The target is the polymer-forming cytoskeletal protein of Acinetobacter baumannii, and the sequence shown may be only one domain of it.

Target sequence: MIQRFLKLFNRKPSEIKINGKSYHGSNVVIQDDGIFIDGGCVQGLSPKIEVVINGDCDSVDTTSGNVRIEGNVGDISTVSGNVTCGDVTGDIETVTGDVRARVIKGDIETLSGDVTTR
Starting minibinder, 63 residues: SPRKVIRMFLKVVKKARKIPSGEESSEALKMIESIMKDLISKGVKGMEERLESAEKFIDKLNQ

This is the structural model for those sequences.
Amino acid sequence: MIQRFLKLFNRKPSEIKINGKSYHGSNVVIQDDGIFIDGGCVQGLSPKIEVVINGDCDSVDTTSGNVRIEGNVGDISTVSGNVTCGDVTGDIETVTGDVRARVIKGDIETLSGDVTTR
Amino acid sequence: SPRKVIRMFLKVVKKARKIPSGEESSEALKMIESIMKDLISKGVKGMEERLESAEKFIDKLNQ
């Protein structure tokens, strides 16, 4: 019990800037009704959504918002938003959005989005 | 959730690729193009039901 709590406590959320406003968390969802961090709505939609994550994150799930992750990421899914990141430890699914990553360890599924390594 | 909808959409596309070229394949492609345009322009709301219907239609064409 205490060991599992310490593992959860040692998970460090990263700074997440959304259109210049700063938040903290590990999971970003950009969908039709808002922008969510760790399940909590932090912003409504805007014409242009630019997200910068200063560190690692667990997942990014976006319709049209663009996301830049300085660290590593678990899972990525996007309709048309572009994602740039370090290593991807999970899976990538995209319709038209592009993903640029360092190393991709999981599965890649895409219709027409480019998934490239650097 | 966008992830679920994206996964459903990509599954429908994979199934549609199995339809022999012809009128039925053309109808499936038009359906897929319409869904893709709406995903990009309108997002994911209401798309689960639409994708379930599309999958059933395409499954019948592959029988």
């Amino acid at each position: 019990m205490i060991q599992r709590f310490l593992k959860l406590f040692n998970r460090k959320p990263s700074e997440i800037k959304i259109n210049g406003k700063s938040y903290h968390g590990s999971n970003v969802v950009i969908q039709d009704d808002g922008i969510f961090i760790d399940g909590g709505c932090v912003q409504g939609l805007s014409p242009k959504i630019e997200v910068v994550i200063n560190g690692d994150c667990d997942s990014v799930d976006t319709t049209s918002g663009n996301v830049r992750i300085e660290g590593n990421v678990g899972d990525i899914s996007t309709v048309s938003g572009n994602v740039t990141c370090g290593d991807v430890t999970g899976d990538i699914e995209t319709v038209t959005g592009d993903v640029r990553a360092r190393v991709i360890k999981g599965d890649i599924e895409t219709l027409s989005g480019d998934v490239t390594t650097r | 959730s966008p992830r679920k909808v994206i996964r459903m959409f990509l599954k429908v596309v994979k199934k549609a690729r199995k339809i022999p070229s012809g009128e039925e394949s053309s109808e499936a492609l038009k359906m897929i193009e319409s869904i893709m345009k709406d995903l990009i322009s309108k997002g994911v709301k209401g798309m689960e039901e639409r994708l379930e219907s599309a999958e059933k239609f395409i499954d019948k064409l592959n029988q």

Every structure and every effect on binding described here is computed; none has been measured.

The predicted effect of P2Y and G43H together on binding is strongly negative, so the starting design remains the parent. In that parent, Pro2 opens helix 1 of the binder and rests against Val29, Gln31, Asp61 and Thr63 of the target, while Gly43, in the loop after helix 2, only grazes target Asp32. The model gives the variant no dependable placement, so its new contacts cannot be read. A bulky aromatic ring in place of the compact proline may be hard to accommodate, but the two mutations are not separated.

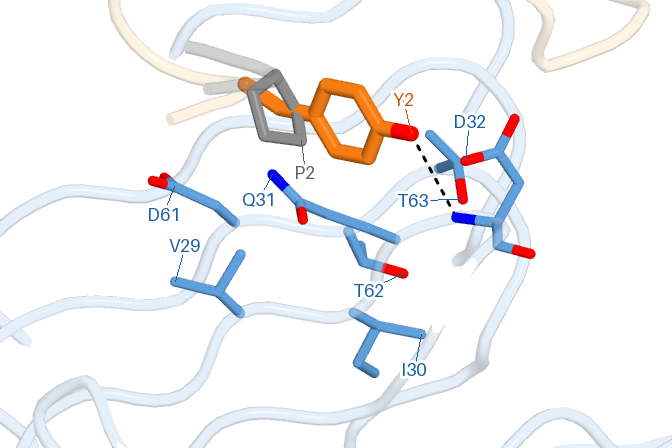
Close-up of P2Y, with the old side chain in gray, the new one in orange and target residues including Val29, Gln31, Asp61 and Thr63 in blue. Dashes in these pictures mark polar contacts in a single prediction; a bond that most other predictions lack is treated as absent in the text.

Predicted binding of the binder after K14R and I40V is better than that of the parent, and both mutations are carried forward. On helix 1, Arg14 keeps the salt bridge that Lys14 makes with target Glu109 and also lies against that residue. On helix 2, Ile40 has only marginal contact with Val79, Ser80 and Thr96 of the target, whereas Val40 settles on Ser80. Nearby, the binder's Met36 gains contact with Thr96. The smaller side chain at position 40 may fit better here, although the gain cannot be assigned to either mutation alone.

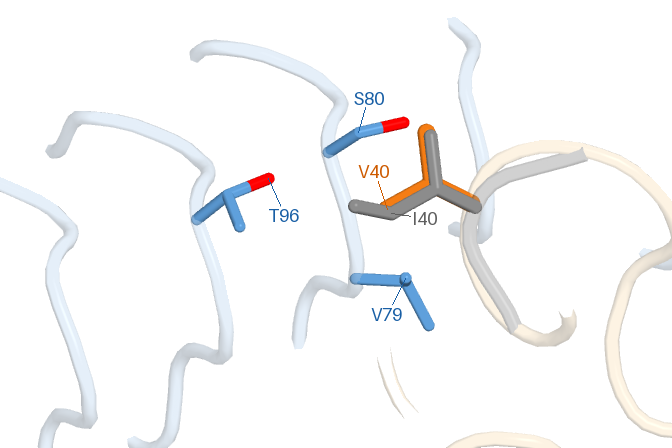
Close-up of I40V, with target residues Val79, Ser80 and Thr96.

In silico, P2I, R3K, V40A and K45A together should greatly lower affinity for the target, and the parent is retained. Ile2 loses Val29 and Thr63 of the target but reaches Thr62. Lys3 gives up the contacts of Arg3 with Asp61 and Ser77, including a salt bridge and a backbone hydrogen bond to Asp61, and pairs with Asp75 instead. Ala40 hardly meets Ser80, and at position 45, in the loop, the backbone hydrogen bond to Asp32 disappears. Leu10 also loses Glu93, while Met36 gains Val95. The likeliest reading is that too many anchors weaken at once; no single mutation can be blamed.

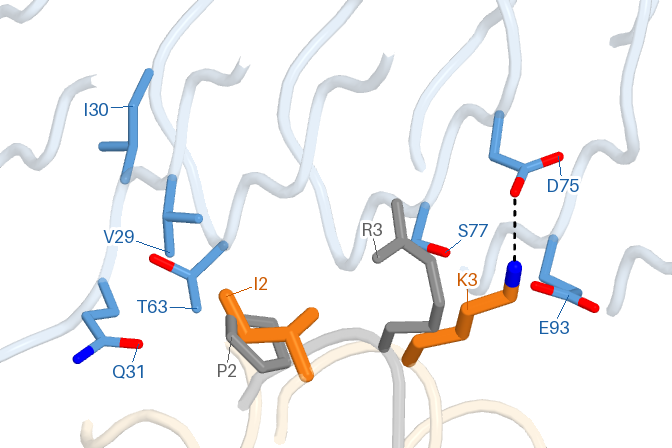
Close-up of P2I and R3K, with target residues including Val29, Gln31, Thr63, Asp75 and Ser77.

For the variant with R3K and R14K, the predicted binding affinity holds steady, and the parent stays in place. Near the start of helix 1, Lys3 keeps its backbone hydrogen bond to target Asp61 and its contact with Ser77, but its salt bridge moves from Asp61 to Asp75. Lys14 preserves the salt bridge to Glu109 with less contact around it, and the binder's Leu10 gains Thr110. Both mutations retain a positive charge facing acidic target residues, which probably explains why so little changes.

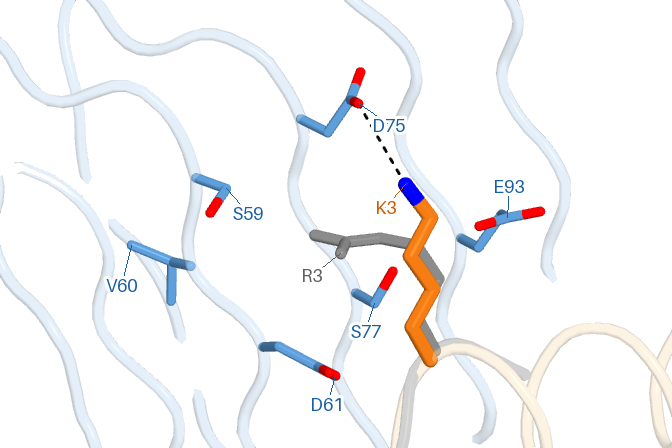
Close-up of R3K, with target residues including Val60, Asp61, Asp75 and Ser77.

The predicted effect of P2I, L10H, L39E and V40I on binding is strongly negative, and none of the four is kept. Ile2 loses target Val29. On helix 1, Leu10 lies against Glu93, Glu109 and Leu111; His10 gives up Glu93, gains Thr110 and hydrogen-bonds to the backbone of Thr94. On helix 2, Glu39 reaches Val79 and Ser80, while Ile40 exchanges Ser80 for Ser64. Elsewhere, Arg3 loses its backbone bond to Asp61 and its contact with Ser77, and Phe9 loses Leu111. The new polar contacts evidently do not compensate, perhaps because two hydrophobic leucines have been replaced.

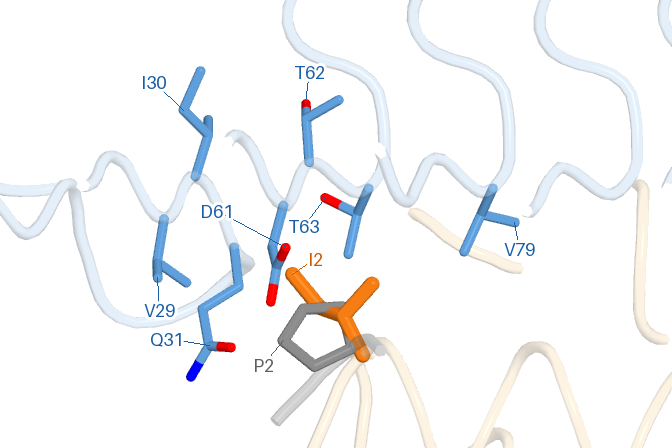
Close-up of P2I, with target residues including Val29, Gln31, Asp61, Thr62 and Thr63.

Predicted binding of the binder after R3K, F9A, R17Q and G43S is far worse than that of the parent, which is therefore retained. In the parent, Phe9 on helix 1 covers target Val95 and Leu111, Arg3 is bonded to Asp61, and Arg17 and Gly43 make only marginal contact with Leu111 and Asp32. The variant has no placement firm enough to show what replaces these contacts. Cutting phenylalanine down to alanine removes much of a hydrophobic side chain, a plausible contributor to the loss, though it is not tested alone.

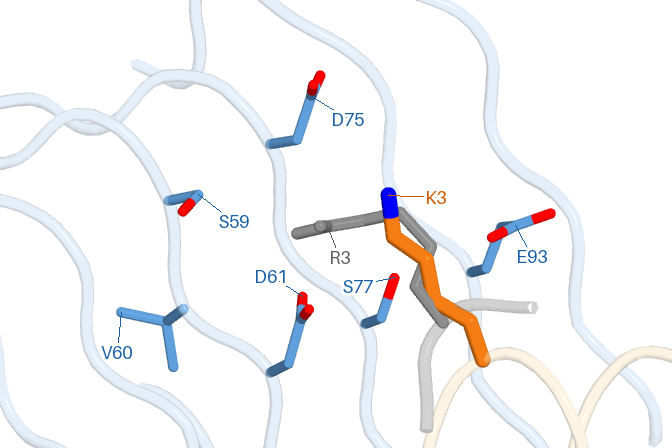
Close-up of R3K, with target residues including Val60, Asp61, Asp75, Ser77 and Glu93.

In silico, R7Q with R14K should not alter affinity for the target, and the parent is unchanged. Arg7, on helix 1, forms a salt bridge with target Glu93. Gln7 has no charge to offer, yet it stays against Glu93 and hydrogen-bonds to it. Lys14 again holds the salt bridge to Glu109, and Leu10 gains Thr110. A polar partner for Glu93 seems to be enough at position 7, even without a full charge.

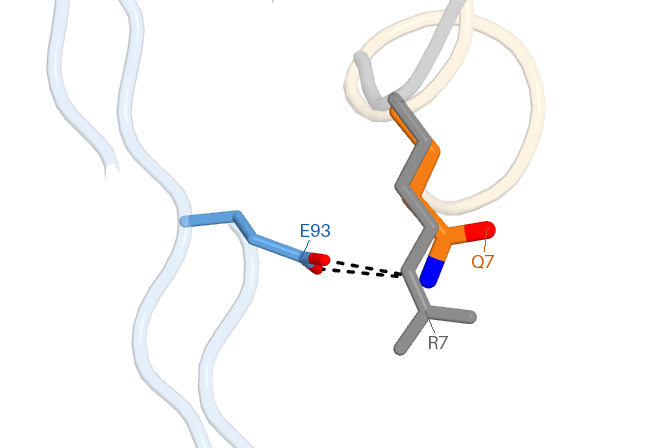
Close-up of R7Q, with target residue Glu93.

For the variant with S26E, E27K, M36K and L51I, the predicted binding affinity improves, and all four mutations join the parent. Only position 36, on helix 2, meets the target: Lys36 keeps the contacts of Met36 with Thr96 and Leu111. Residues 26 and 27, also on helix 2, and 51, on helix 3, have no lasting target contact before or after. On helix 1, the side chain of Arg17 gains a hydrogen bond to the backbone of Leu111. Lys36 may benefit from a long chain that still covers Leu111 while placing a positive charge on an acidic face, but the other three mutations could share the credit.

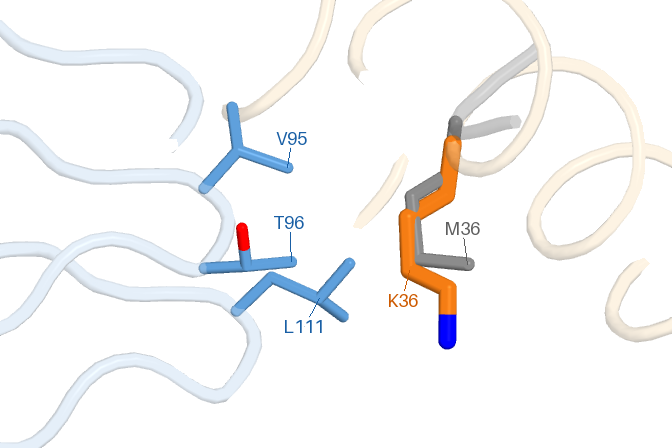
Close-up of M36K, with target residues Val95, Thr96 and Leu111.

The predicted effect of I6H, R17K, K36E and V44T on binding is strongly negative, and the parent stands. Ile6, in helix 1, fills a site formed by target Ser77, Thr78, Val79, Glu93 and Val95. Val44, in the loop, touches Thr63 and hydrogen-bonds through its backbone to Asp32. Arg17 and Lys36 both engage Leu111. No trustworthy arrangement emerges for the variant. Histidine is more polar than the isoleucine it replaces and K36E reverses a charge, so either may contribute.

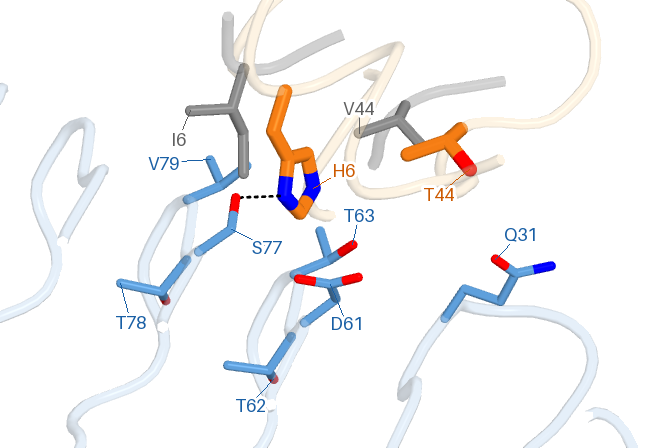
Close-up of I6H and V44T, with target residues including Asp61, Thr63, Ser77, Thr78 and Val79.

Predicted binding of the binder after P2A, L10F, V13S and R17Q is far worse than that of the parent, and all four mutations are dropped. They all fall on helix 1, where Pro2 covers Val29, Gln31, Asp61 and Thr63 of the target, Leu10 touches Glu93, Glu109 and Leu111, Val13 meets Leu111, and Arg17 bonds to the backbone of Leu111. The variant's own contacts are not resolved. Three of the four parent residues converge on Leu111, so a weakened grip there is a reasonable suspicion, not a demonstrated cause.

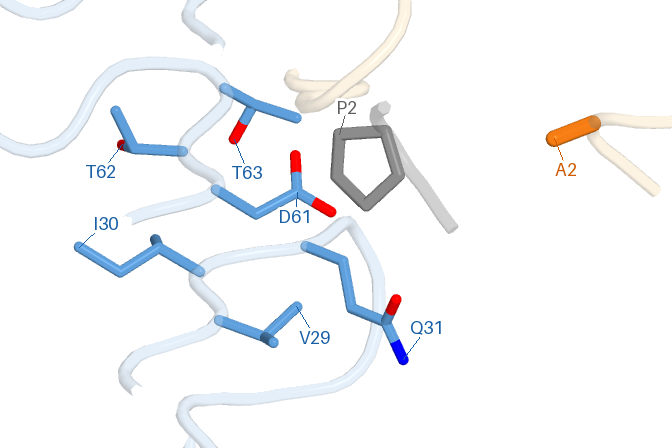
Close-up of P2A, the variant laid onto the earlier design's pose, with target residues including Val29, Gln31, Asp61 and Thr63.

In silico, R7Y with V40I should lower affinity for the target, by a clear but not drastic margin, and the parent is kept. Tyr7 still lies against target Glu93 but no longer forms a salt bridge with it. Ile40 touches Ser80 just as Val40 does. At the tip of helix 1, Arg3 loses its side-chain bonds to Asp61 and to the backbone of Val60. The missing polar link to Glu93 may matter, since tyrosine provides contact there without replacing it.

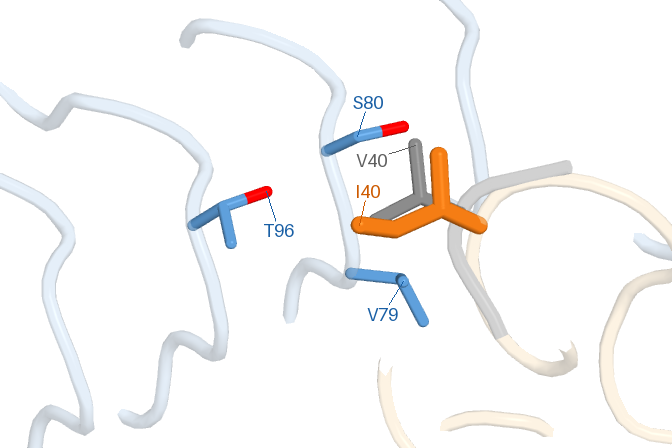
Close-up of V40I, with target residues Val79, Ser80 and Thr96.

For the variant with S1Y and R17K, the predicted binding affinity declines sharply, and the parent is retained. Ser1, just ahead of helix 1, has only fleeting contact with target Gln31 and Asp61, and Tyr1 does no better, reaching Gln31 alone. Lys17 loses the hydrogen bond of Arg17 to the backbone of Leu111 and has no steady contact left. Arg3 loses its bonds to the backbone of Val60 and, through its own backbone, to Asp61. Lysine keeps the charge at position 17, so charge alone apparently does not replace arginine, though S1Y may also contribute.

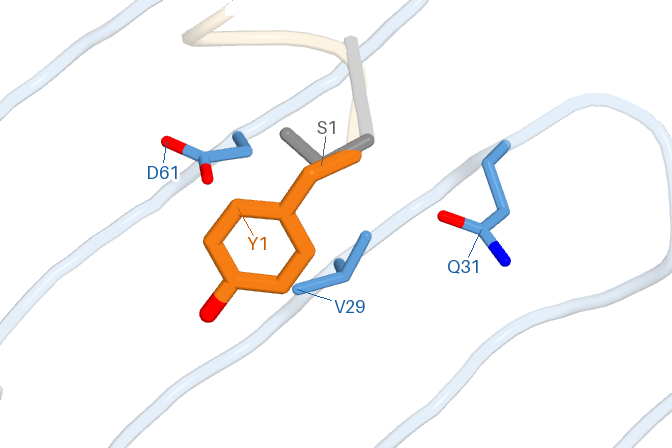
Close-up of S1Y, with target residues Val29, Gln31 and Asp61.

The predicted effect of P2N, R3E, I6S and V44E on binding is strongly negative, and the parent is unchanged. Arg3 pairs with target Asp61, Ile6 fills the site around Val79 and Val95, Pro2 covers Val29, and Val44 lies by Thr63 and Asp32. The variant's pose is too uncertain for any new contacts to be described. R3E and V44E bring negative charge close to target aspartates, where repulsion is expected, while I6S removes a hydrophobic side chain; their shares cannot be separated.

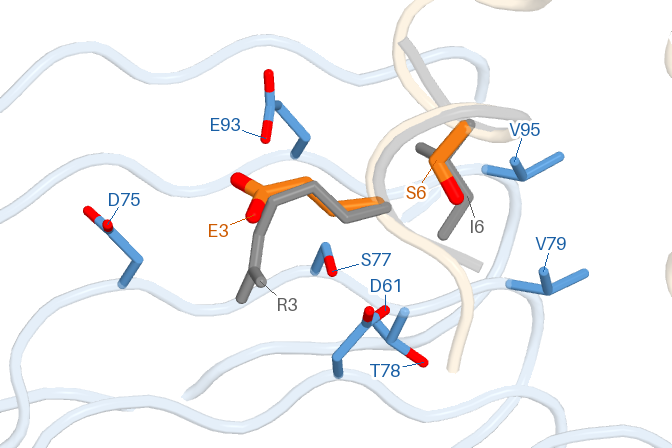
Close-up of I6S and R3E, the variant laid onto the earlier design's pose, with target residues including Asp61, Asp75, Ser77, Val79 and Val95.

Predicted binding of the binder after S53N and L61V is on par with that of the parent, which remains in place. Both positions lie on helix 3 and have no steady contact with the target before or after. The result is what one would expect of modest substitutions away from the interface.

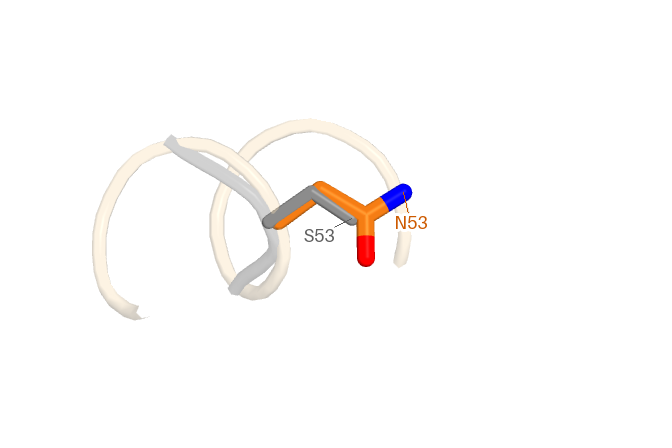
Close-up of S53N, with no target residue close enough to be drawn.

In silico, S1D, R3M, K36R and G43N together should greatly lower affinity for the target, and the parent holds. Arg3 is the most heavily engaged of the four, with a salt bridge to target Asp61 and further hydrogen bonds to Asp61 and the backbone of Val60. Lys36 touches Thr96 and Leu111, and Ser1 and Gly43 sit at the margins. The variant yields no clear binding arrangement. Methionine cannot pair with Asp61, and S1D adds a negative charge near that same residue, so lost electrostatic attraction is a likely part of the decline.

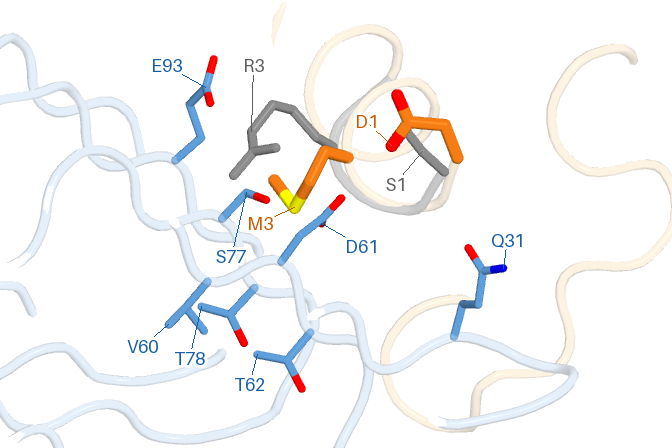
Close-up of R3M and S1D, the variant laid onto the earlier design's pose, with target residues including Gln31, Val60, Asp61 and Ser77.

For the variant with R14K and L61V, the predicted binding affinity holds steady, and neither mutation is adopted. Lys14 forms the same salt bridge with target Glu109 as Arg14, and position 61, on helix 3, stays clear of the target. Either basic residue appears to satisfy Glu109.

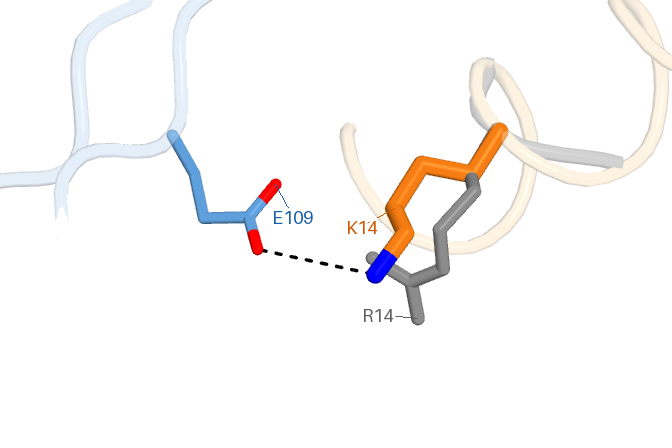
Close-up of R14K, with target residue Glu109.

The predicted effect of R3H, F9G, R17K and L39M on binding is strongly negative, and the parent carries on. Three of these positions have firm contacts in the parent: Arg3 with Asp61 and its neighbors, Phe9 with Val95 and Leu111, and Arg17 with the backbone of Leu111. Leu39, on helix 2, only brushes Val79 and Val95. The variant's interface cannot be traced with confidence. Glycine leaves no side chain to cover Val95 and Leu111, which may be costly, but three other mutations accompany it.

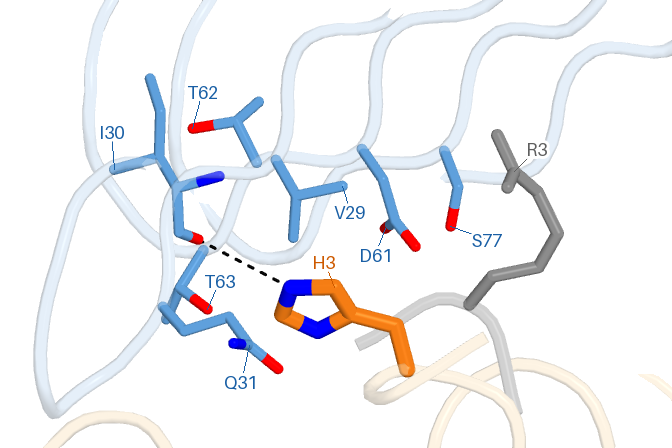
Close-up of R3H, with target residues including Gln31, Asp61, Thr62, Thr63 and Ser77.

Predicted binding of the binder after L39Y and K42Q is far worse than that of the parent, and both mutations are discarded. On helix 2, Tyr39 makes fuller contact with target Val79 and Val95 than Leu39 does, while residue 42 stays at the edge of Asp32 either way. In the loop, Val44 loses Thr63. These contacts do not explain so large a drop: one is lost, but others are strengthened.

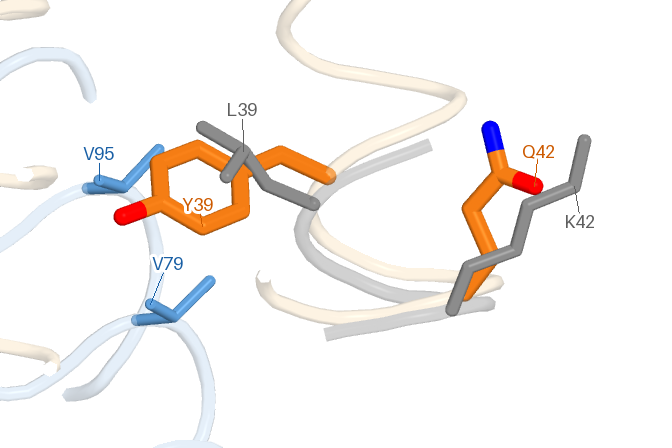
Close-up of L39Y and K42Q, with target residues Val79 and Val95.

In silico, S25A, L29M, K36R and S53E should not alter affinity for the target, and the parent stays as it is. Arg36 keeps the contacts of Lys36 with Thr96 and Leu111. Positions 25 and 29, on helix 2, and 53, on helix 3, have no steady target contact. Arg3 loses its salt bridge to Asp61, yet the prediction does not suffer. At position 36, exchanging one long basic side chain for another is probably a mild change.

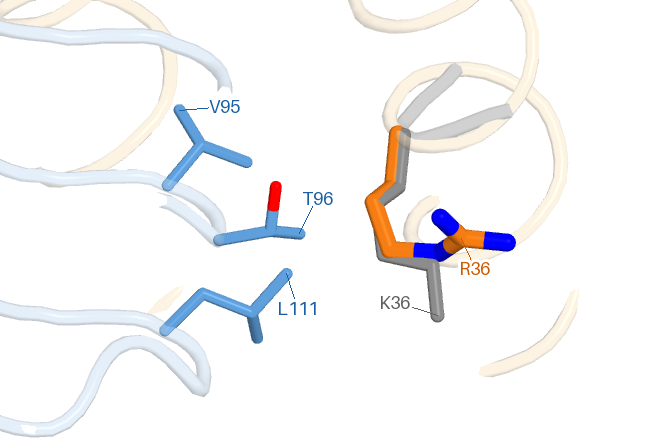
Close-up of K36R, with target residues Val95, Thr96 and Leu111.

The best design is therefore the parent carrying K14R, I40V, S26E, E27K, M36K and L51I, and its predicted binding is far better than that of the starting design.

Final design: SPRKVIRMFLKVVRKARKIPSGEESEKALKMIESIKKDLVSKGVKGMEERIESAEKFIDKLNQ

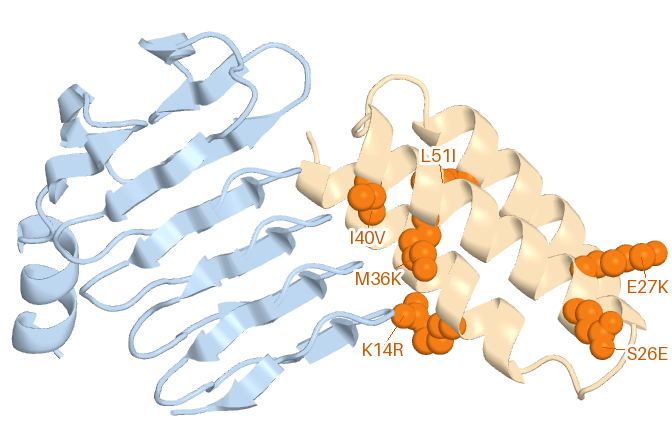
The whole final complex, with the target in pale blue, the binder in pale orange and the side chains that differ from the start as orange spheres.

Taken together, the predictions favor a binder whose first helix combines hydrophobic and basic side chains. Ile6, Phe9 and Leu10 cover the strip around target Val79, Val95 and Leu111, and every variant that replaces one of them with a polar, smaller or differently shaped residue is predicted to be much weaker, always alongside other mutations. Pro2 follows the same pattern: tyrosine, isoleucine, alanine and asparagine all appear only in losing combinations.

The acidic residues of the target call for basic or polar partners. Position 14 accepts lysine or arginine opposite Glu109. Position 7 tolerates glutamine opposite Glu93, whereas tyrosine appears in a weaker variant. Position 3 accepts lysine in one neutral variant, while glutamate, methionine and histidine occur only in poor ones. Position 17 seems to favor arginine, as lysine and glutamine both accompany large losses. Position 36 suits a long basic side chain, either lysine or arginine.

On helix 2, valine at position 40 and leucine at position 39 are the safer choices, and in the loop it seems prudent to keep Gly43, Val44 and Lys45 beside Asp32. What to avoid, above all, is negative charge near the target's aspartates and glutamates, and the loss of hydrophobic cover over Val95 and Leu111. The tested changes at positions 25, 29, 53 and 61, away from the interface, appear to matter little.